Our starting design is a helical minibinder of 90 residues, modelled against the 16S rRNA (guanine(966)-N(2))-methyltransferase RsmD from an Acholeplasmataceae bacterium. All the structures and outcomes here come from computer prediction, and real binding may differ.

The target's sequence: MRIIAGRNKSRLLETLPGLNTRPMLDAKKEAVFNVMGQFFDGGIVLDLFGGSGALSLEALSRGCSFSYIVEQSQDAFRIISRNVNSLGEESRVRLLNMDYQQALRIFQREGLKFDYVFLDPPFRMKILADIIDFLLSNKMINEGGFIVCQYLLENYQPQETEQLKIVKKYNFKRSELTIYRFGNY

The starting binder: DDAVLLREVPSELLARIASIIERELLAAGQLGRFDRRFVRQARSGEPMTRLHLRHYLLFLKFSHRDVWREVRRVRRRFGVVDPAVDADDN

Predicted structure:
Amino acid sequence: MRIIAGRNKSRLLETLPGLNTRPMLDAKKEAVFNVMGQFFDGGIVLDLFGGSGALSLEALSRGCSFSYIVEQSQDAFRIISRNVNSLGEESRVRLLNMDYQQALRIFQREGLKFDYVFLDPPFRMKILADIIDFLLSNKMINEGGFIVCQYLLENYQPQETEQLKIVKKYNFKRSELTIYRFGNY
Amino acid sequence: DDAVLLREVPSELLARIASIIERELLAAGQLGRFDRRFVRQARSGEPMTRLHLRHYLLFLKFSHRDVWREVRRVRRRFGVVDPAVDADDN
């Protein structure tokens, strides 16, 4: 897996063993950033289910200013840490090895607001509606912000509200990915 | 210390920073969306924590180092320092 654009373009990221395929992961990243923007003049990122850190590190490379990355798995956390260090992005990342609910409570207490939110939980977990409700109820999304979530249809049904509009949906082989825009419409 | 990051930034300091940002980046034609949001928030009268300020300062440091240096000098006069931002990569 590689960084597609920005100051870290073409740099390789370490991923968890036994998973595939660089073309599919790169295509998902490209699709997301085609909607959110090619380059950014700042912005605060939240990645609640970090994995390898790919989306967060791409956003930073393209000009986002800071990223909060949460990962409960110790092995994945170490991979994210190595990727962050390899790219020299330590000063722009707060990496937390903990459960997502615990992290959300910390972020709420700290008064954090996010511009770009990535929600890609394990598909077995039926938690996206609860996470989005928590973020909206606690005013943790900046005006004009994006929420990107990936899920199986049986686990989540995307819905528009007065504050949350679907700007794009993508169908992948085993999942759907929705991009929301937050605002006062 | 995490408790320090939750302290409010003095209003006078926020006004000074907002004025510097607007003046310098507007004159250079470089005042972007996130700069305008910061200036608006800093002038809003609502509290801003040192953590919120840190996020903007990290952006400023990498995007507009001259302006960040001027803002750092003003911050030092108010005793509002942040090792995570003020630490130099040189």

The binder lays its helix 4 across the target's I44, F66 and Y68, all in strands, with binder H55 touching all three. Along that helix, L51 meets target E110 and L112, L58 rests on target F66, F59 on target D41 and G42, and F62 on target R92. From helix 3, F34 covers the target's G42 and G43, R33 hydrogen-bonds to target Y116, and R37 forms a salt bridge with target D115. Helix 1 brings D2 and L6 up to target E110.

Each step makes one or more replacements in the parent, meaning the best binder so far.

We begin with L57V, which is predicted to boost binding. Neither side chain at this helix 4 position keeps a steady contact with the target, but the neighbouring L58 now reaches target R92. The smaller, branched valine may act indirectly, by adjusting how the helix sits. This variant becomes the parent.

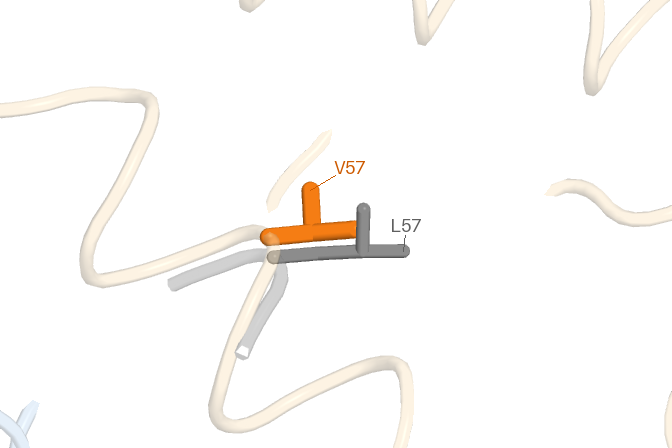
L57V has no target residue near enough to draw; in these close-ups the old side chain is gray, the new one orange and the target's residues blue. In every panel, a dashed line is a polar contact in that particular model; a bond that most other predictions lack is treated as absent in the text.

With G32Q, computed binding goes down sharply. The glycine, in a binder loop, only grazes target D41, and with glutamine the binder cannot be placed with confidence. Glycine allows backbone angles that other residues resist, so the loop may depend on it. We keep the parent.

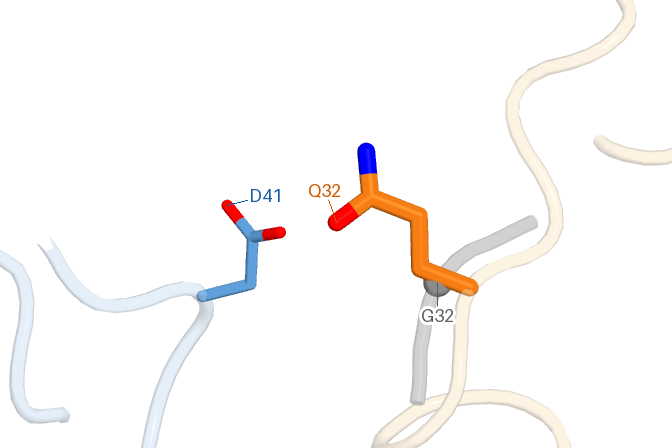
G32Q beside the target's D41.

Next comes D2E/F34Y/L51Q, and the modelled interaction gets weaker. In helix 1, E2 gains a salt bridge to target R94 but also sits near the like charge of target E110. In helix 3, Y34 stays on the target's glycines and hydrogen-bonds to target S65, while giving up the phenylalanine's contacts with target D41 and D115. In helix 4, Q51 trades packing against target E110 for a hydrogen bond. We cannot single out a culprit, but new polar bonds evidently do not guarantee a gain, and all three are dropped.

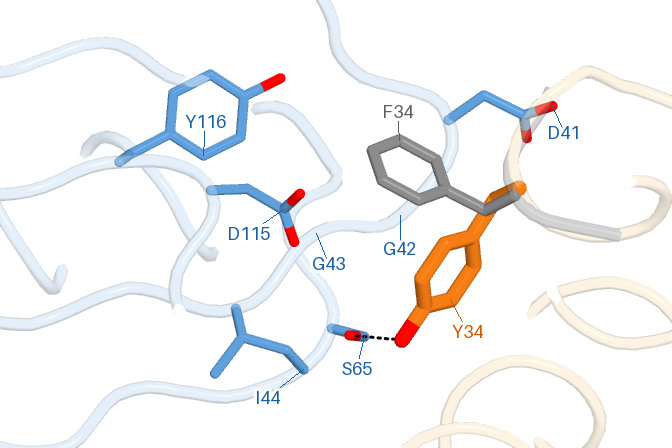
F34Y among the target's D41, G42, G43, S65 and D115.

R33F is predicted to be strongly deleterious. In this parent the helix 3 arginine hydrogen-bonds to target Y116 and, through a backbone bond, to target D41, despite the positive target R181 nearby. Phenylalanine leaves no reliable binding pose. Lost hydrogen bonding or an awkwardly placed ring could be responsible, and the arginine stays.

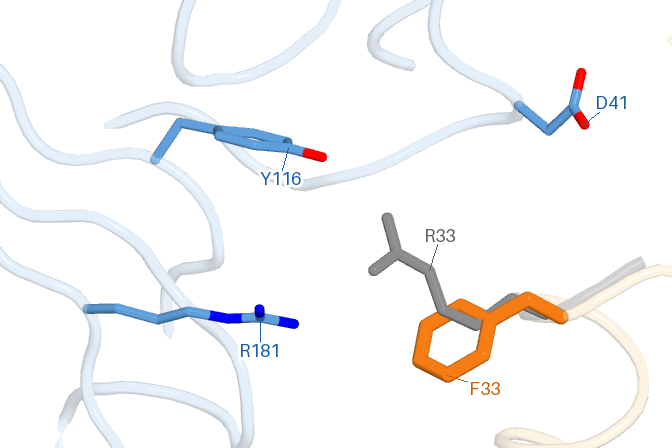
R33F with the target's D41, Y116 and R181.

Now take F62D, for which computed binding goes up. The phenylalanine in helix 4 lay against target R92, whereas aspartate forms salt bridges with both R92 and target R7. A negative charge appears to suit this pair of arginines better than a ring does. The rest of the helix adjusts too: L51 moves from target E110 and L112 to Y68, R54 settles on target F66, and H52 hydrogen-bonds to the backbone of target E110. We carry D62 forward.

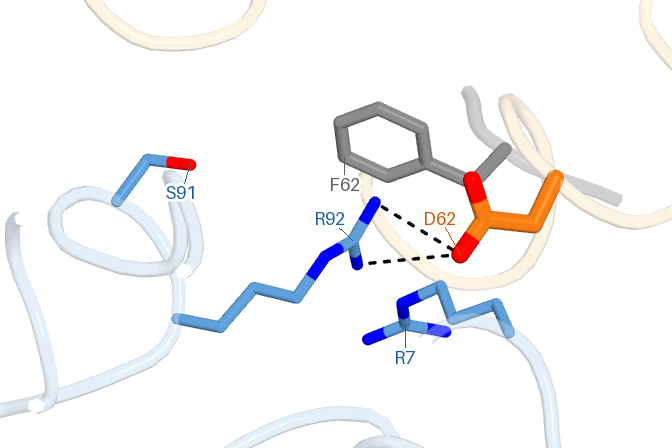
F62D near the target's R7, S91 and R92.

H52Q makes the modelled interaction much weaker. The helix 4 histidine's bond to the target's E110 backbone disappears, and glutamine merely brushes target G111. Binder L51 and R54 also lose their hold on target Y68 and F66, while helix 3 picks up contacts. In this parent, the histidine may help keep helix 4 seated, and it is retained.

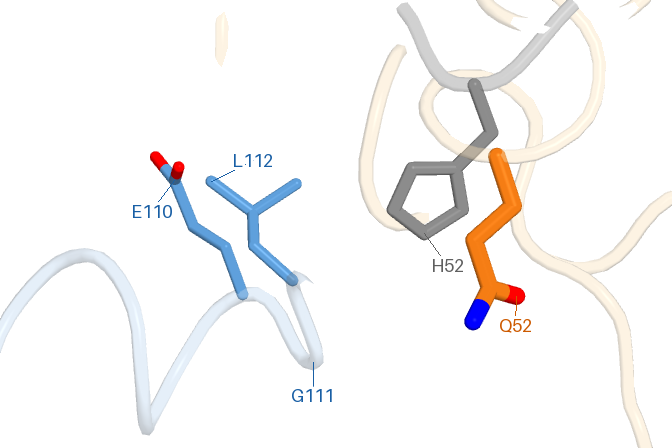
H52Q alongside the target's E110, G111 and L112.

The triple replacement D2V/R33Y/H52R is far inferior by the score. Positions 2 and 33 hardly touch the target before or after, R33 having by now let go of its earlier partners. R52 lies against target L112 in place of the backbone hydrogen bond, and binder R37 slips off target N142. Position 52 shows the clearest change, though the blame cannot be divided, and the parent stands.

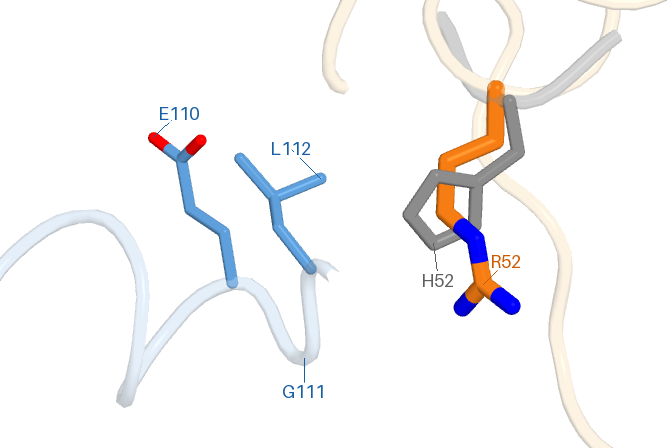
H52R with the target's E110, G111 and L112.

A15L/R33P is predicted to be beneficial. Position 15, in helix 2, has no steady target contact either way, and proline at 33 gives up only a glancing touch on target E143. The contacts do not explain this result. Leucine might improve the binder's own packing, or proline might stiffen the start of helix 3. Both pass into the new parent, so arginine is dispensable at 33, at least in this setting.

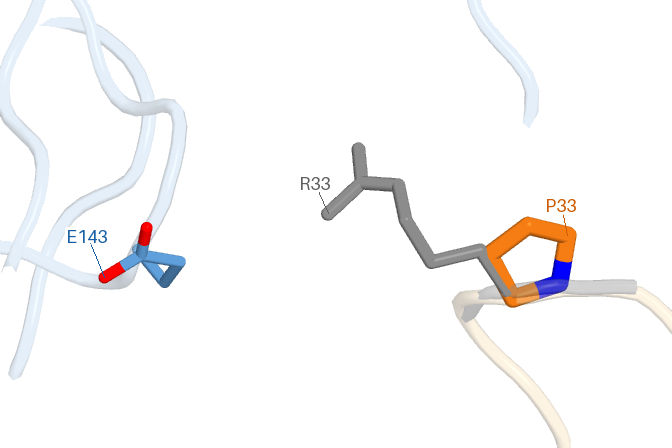
R33P near the target's E143.

L6I/F34H/D62S is predicted to diminish binding greatly. In the parent, L6 of helix 1 leans on target E110, F34 covers target G42, G43 and S65, and D62 pairs with target R92. The variant has no trustworthy pose. Serine removes the charge and histidine makes the ring smaller and more polar, so either could plausibly contribute, as could the isoleucine. None is kept.

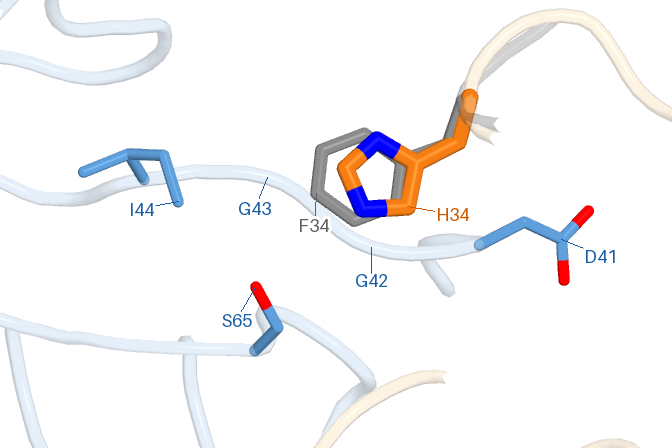
F34H, laid onto the parent's pose, with the target's D41, G42, G43, I44 and S65.

For D2E/R37M/H55V, computed binding falls a long way. The parent's D2 and R37 form salt bridges with target R94 and D115, respectively, and its H55 sits on target I44, F66 and Y68, hydrogen-bonding to Y68 and making a backbone bond with S65. Methionine cannot form a salt bridge, and valine has neither the reach nor the polar ring of histidine. With no dependable pose for the variant, these remain suspects, and we return to the parent.

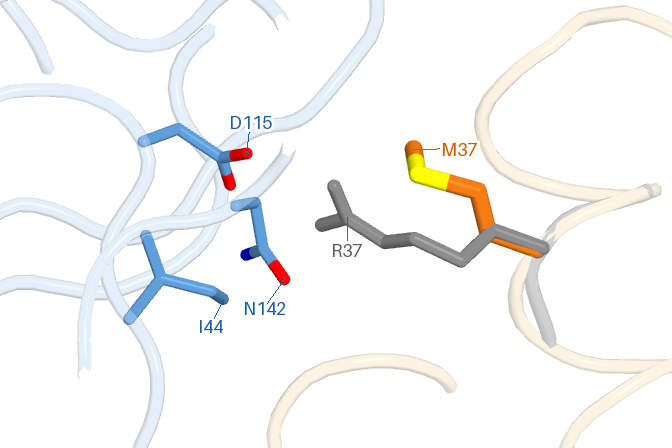
R37M, laid onto the parent's pose, with the target's I44, D115 and N142.

The pair F59Y/A84D is inferior by the score. In helix 4, tyrosine rests on target D41 and G42 just as phenylalanine did. Position 84, in a loop near the binder's end, only skims target S91 in either form. The contacts offer no clear reason, and the pair is set aside.

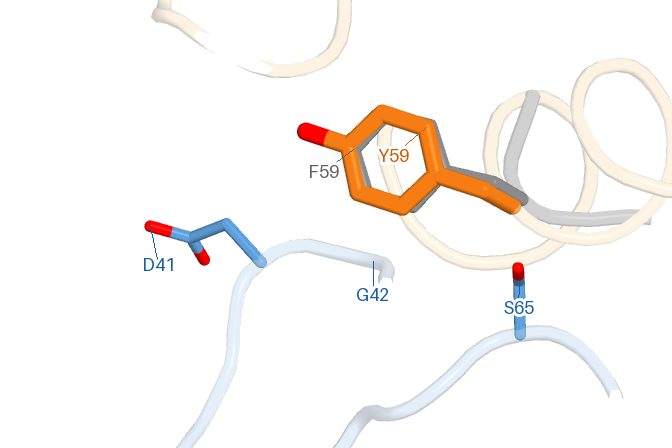
F59Y, from F59Y/A84D, beside the target's D41, G42 and S65.

With D2F/H55L, the modelled interaction weakens markedly. F2 replaces the salt bridge to target R94 with packing on R94 and E110. L55 still touches target I44 and F66, but loses Y68 and both hydrogen bonds. Along helix 4, L51, R54 and L58 come away from target Y68, F66 and R92, respectively, although other contacts appear. This suggests that histidine positions the helix in a way a purely hydrophobic side chain cannot, but F2 may share the cost. The parent is unchanged.

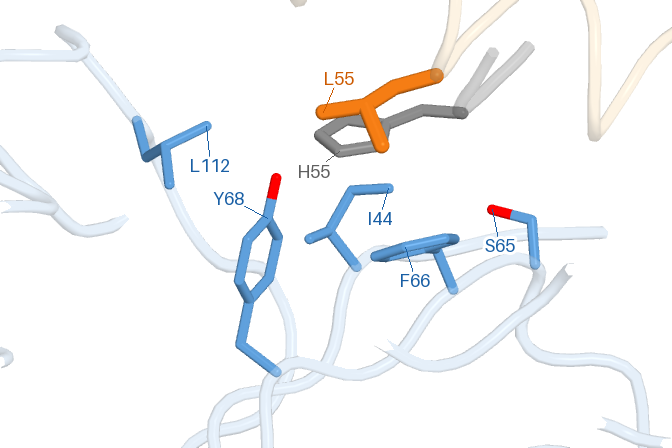
H55L among the target's I44, S65, F66, Y68 and L112.

On its own, F59Y is predicted to be neutral. Either ring lies on target D41 and G42, and the hydroxyl finds no new partner. Since the parent is the same as for F59Y/A84D, the loss there points to A84D, alone or in combination with the tyrosine. We stay with phenylalanine.

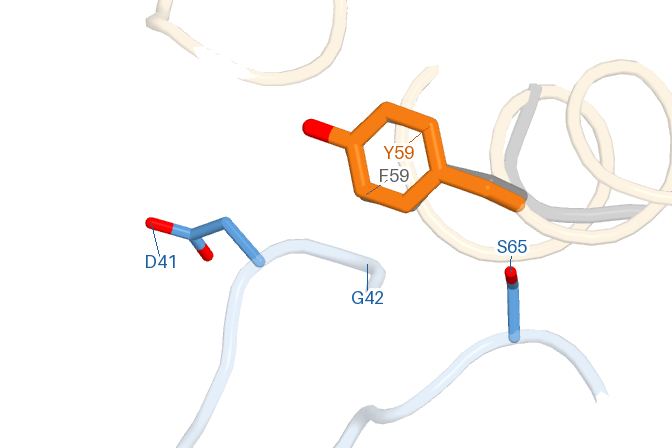
F59Y alone, with the target's D41, G42 and S65.

Computed binding drops steeply with L51A/L58E/A84S. These two helix 4 leucines flank H55, with L51 on target F66, Y68 and R94, and L58 on target F66 and R92, while A84 is marginal to the interface. The variant cannot be docked convincingly. Shrinking one leucine and charging the other probably strips hydrophobic cover from the target's aromatic rings, though neither is tested alone. All three are discarded.

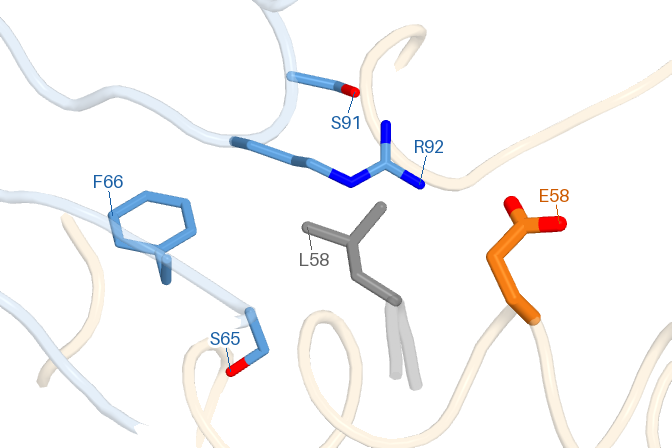
L58E, laid onto the parent's pose, with the target's S65, F66, S91 and R92.

D35V/H52Q/F59Y is predicted to boost binding. Position 35, in helix 3, makes no lasting target contact before or after, but its neighbour F34 now reaches target I44. Q52 gives up the bond to the target's E110 backbone and settles against target L112, and Y59 now hydrogen-bonds to target D41. Recall that H52Q alone was very costly in an earlier parent and F59Y alone made no difference. Their effects seem to depend on the surrounding sequence, and we cannot credit V35 alone. All three are carried forward.

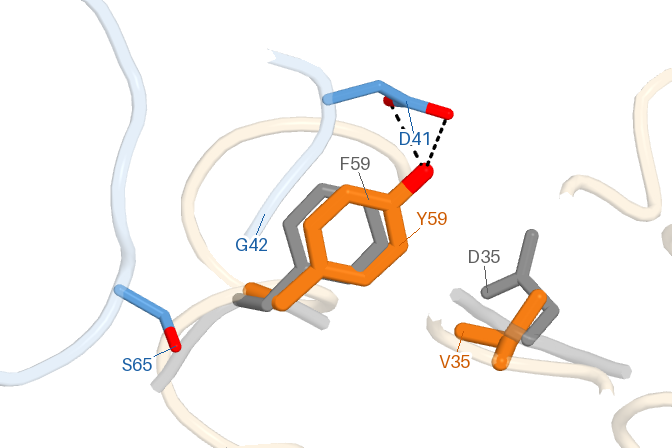
F59Y and D35V, with the target's D41, G42 and S65.

That gives us the best design overall, A15L/R33P/D35V/H52Q/L57V/F59Y/F62D. It has a confidently modelled interface and is predicted to bind far better than the start.

Its sequence: DDAVLLREVPSELLLRIASIIERELLAAGQLGPFVRRFVRQARSGEPMTRLQLRHYVLYLKDSHRDVWREVRRVRRRFGVVDPAVDADDN

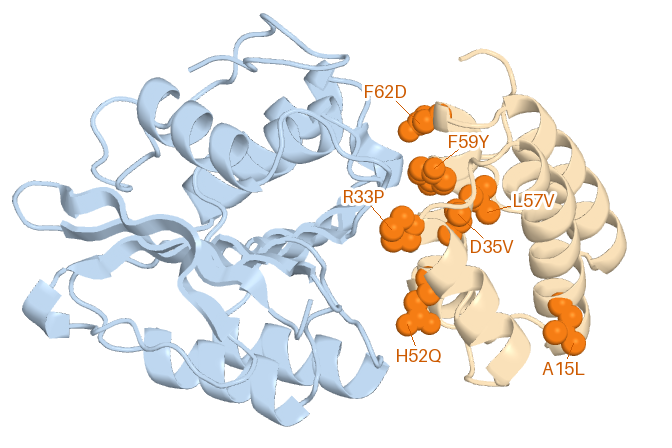
The whole final complex, with the target pale blue, the binder pale orange and the side chains that differ from the start as orange spheres.

So what does this target want? The predictions favor a helix laid across its I44, F66 and Y68, with histidine at binder position 55 to pack and hydrogen-bond, leucines at 51 and 58 on either side, and R54 resting on target F66. They favor aromatic rings over the target's glycine loop, phenylalanine at 34 and phenylalanine or tyrosine at 59. Around the edge they favor complementary charges: aspartate at 62 for target R7 and R92, and arginine at 37 for target D115. The case for D62 comes from a single replacement, while those for 34, 37, 51, 55 and 58 rest on contacts and combined changes.

The predictions argue against small or polar substitutes for the leucines, aliphatic residues at 55, and stripping those edge charges. They also disfavor glutamine in place of G32, aromatic rings at 33 and, more tentatively, aspartate at 84. Position 52 can take histidine or glutamine depending on context, and positions with no steady target contact, such as 57, can still shift the computed binding.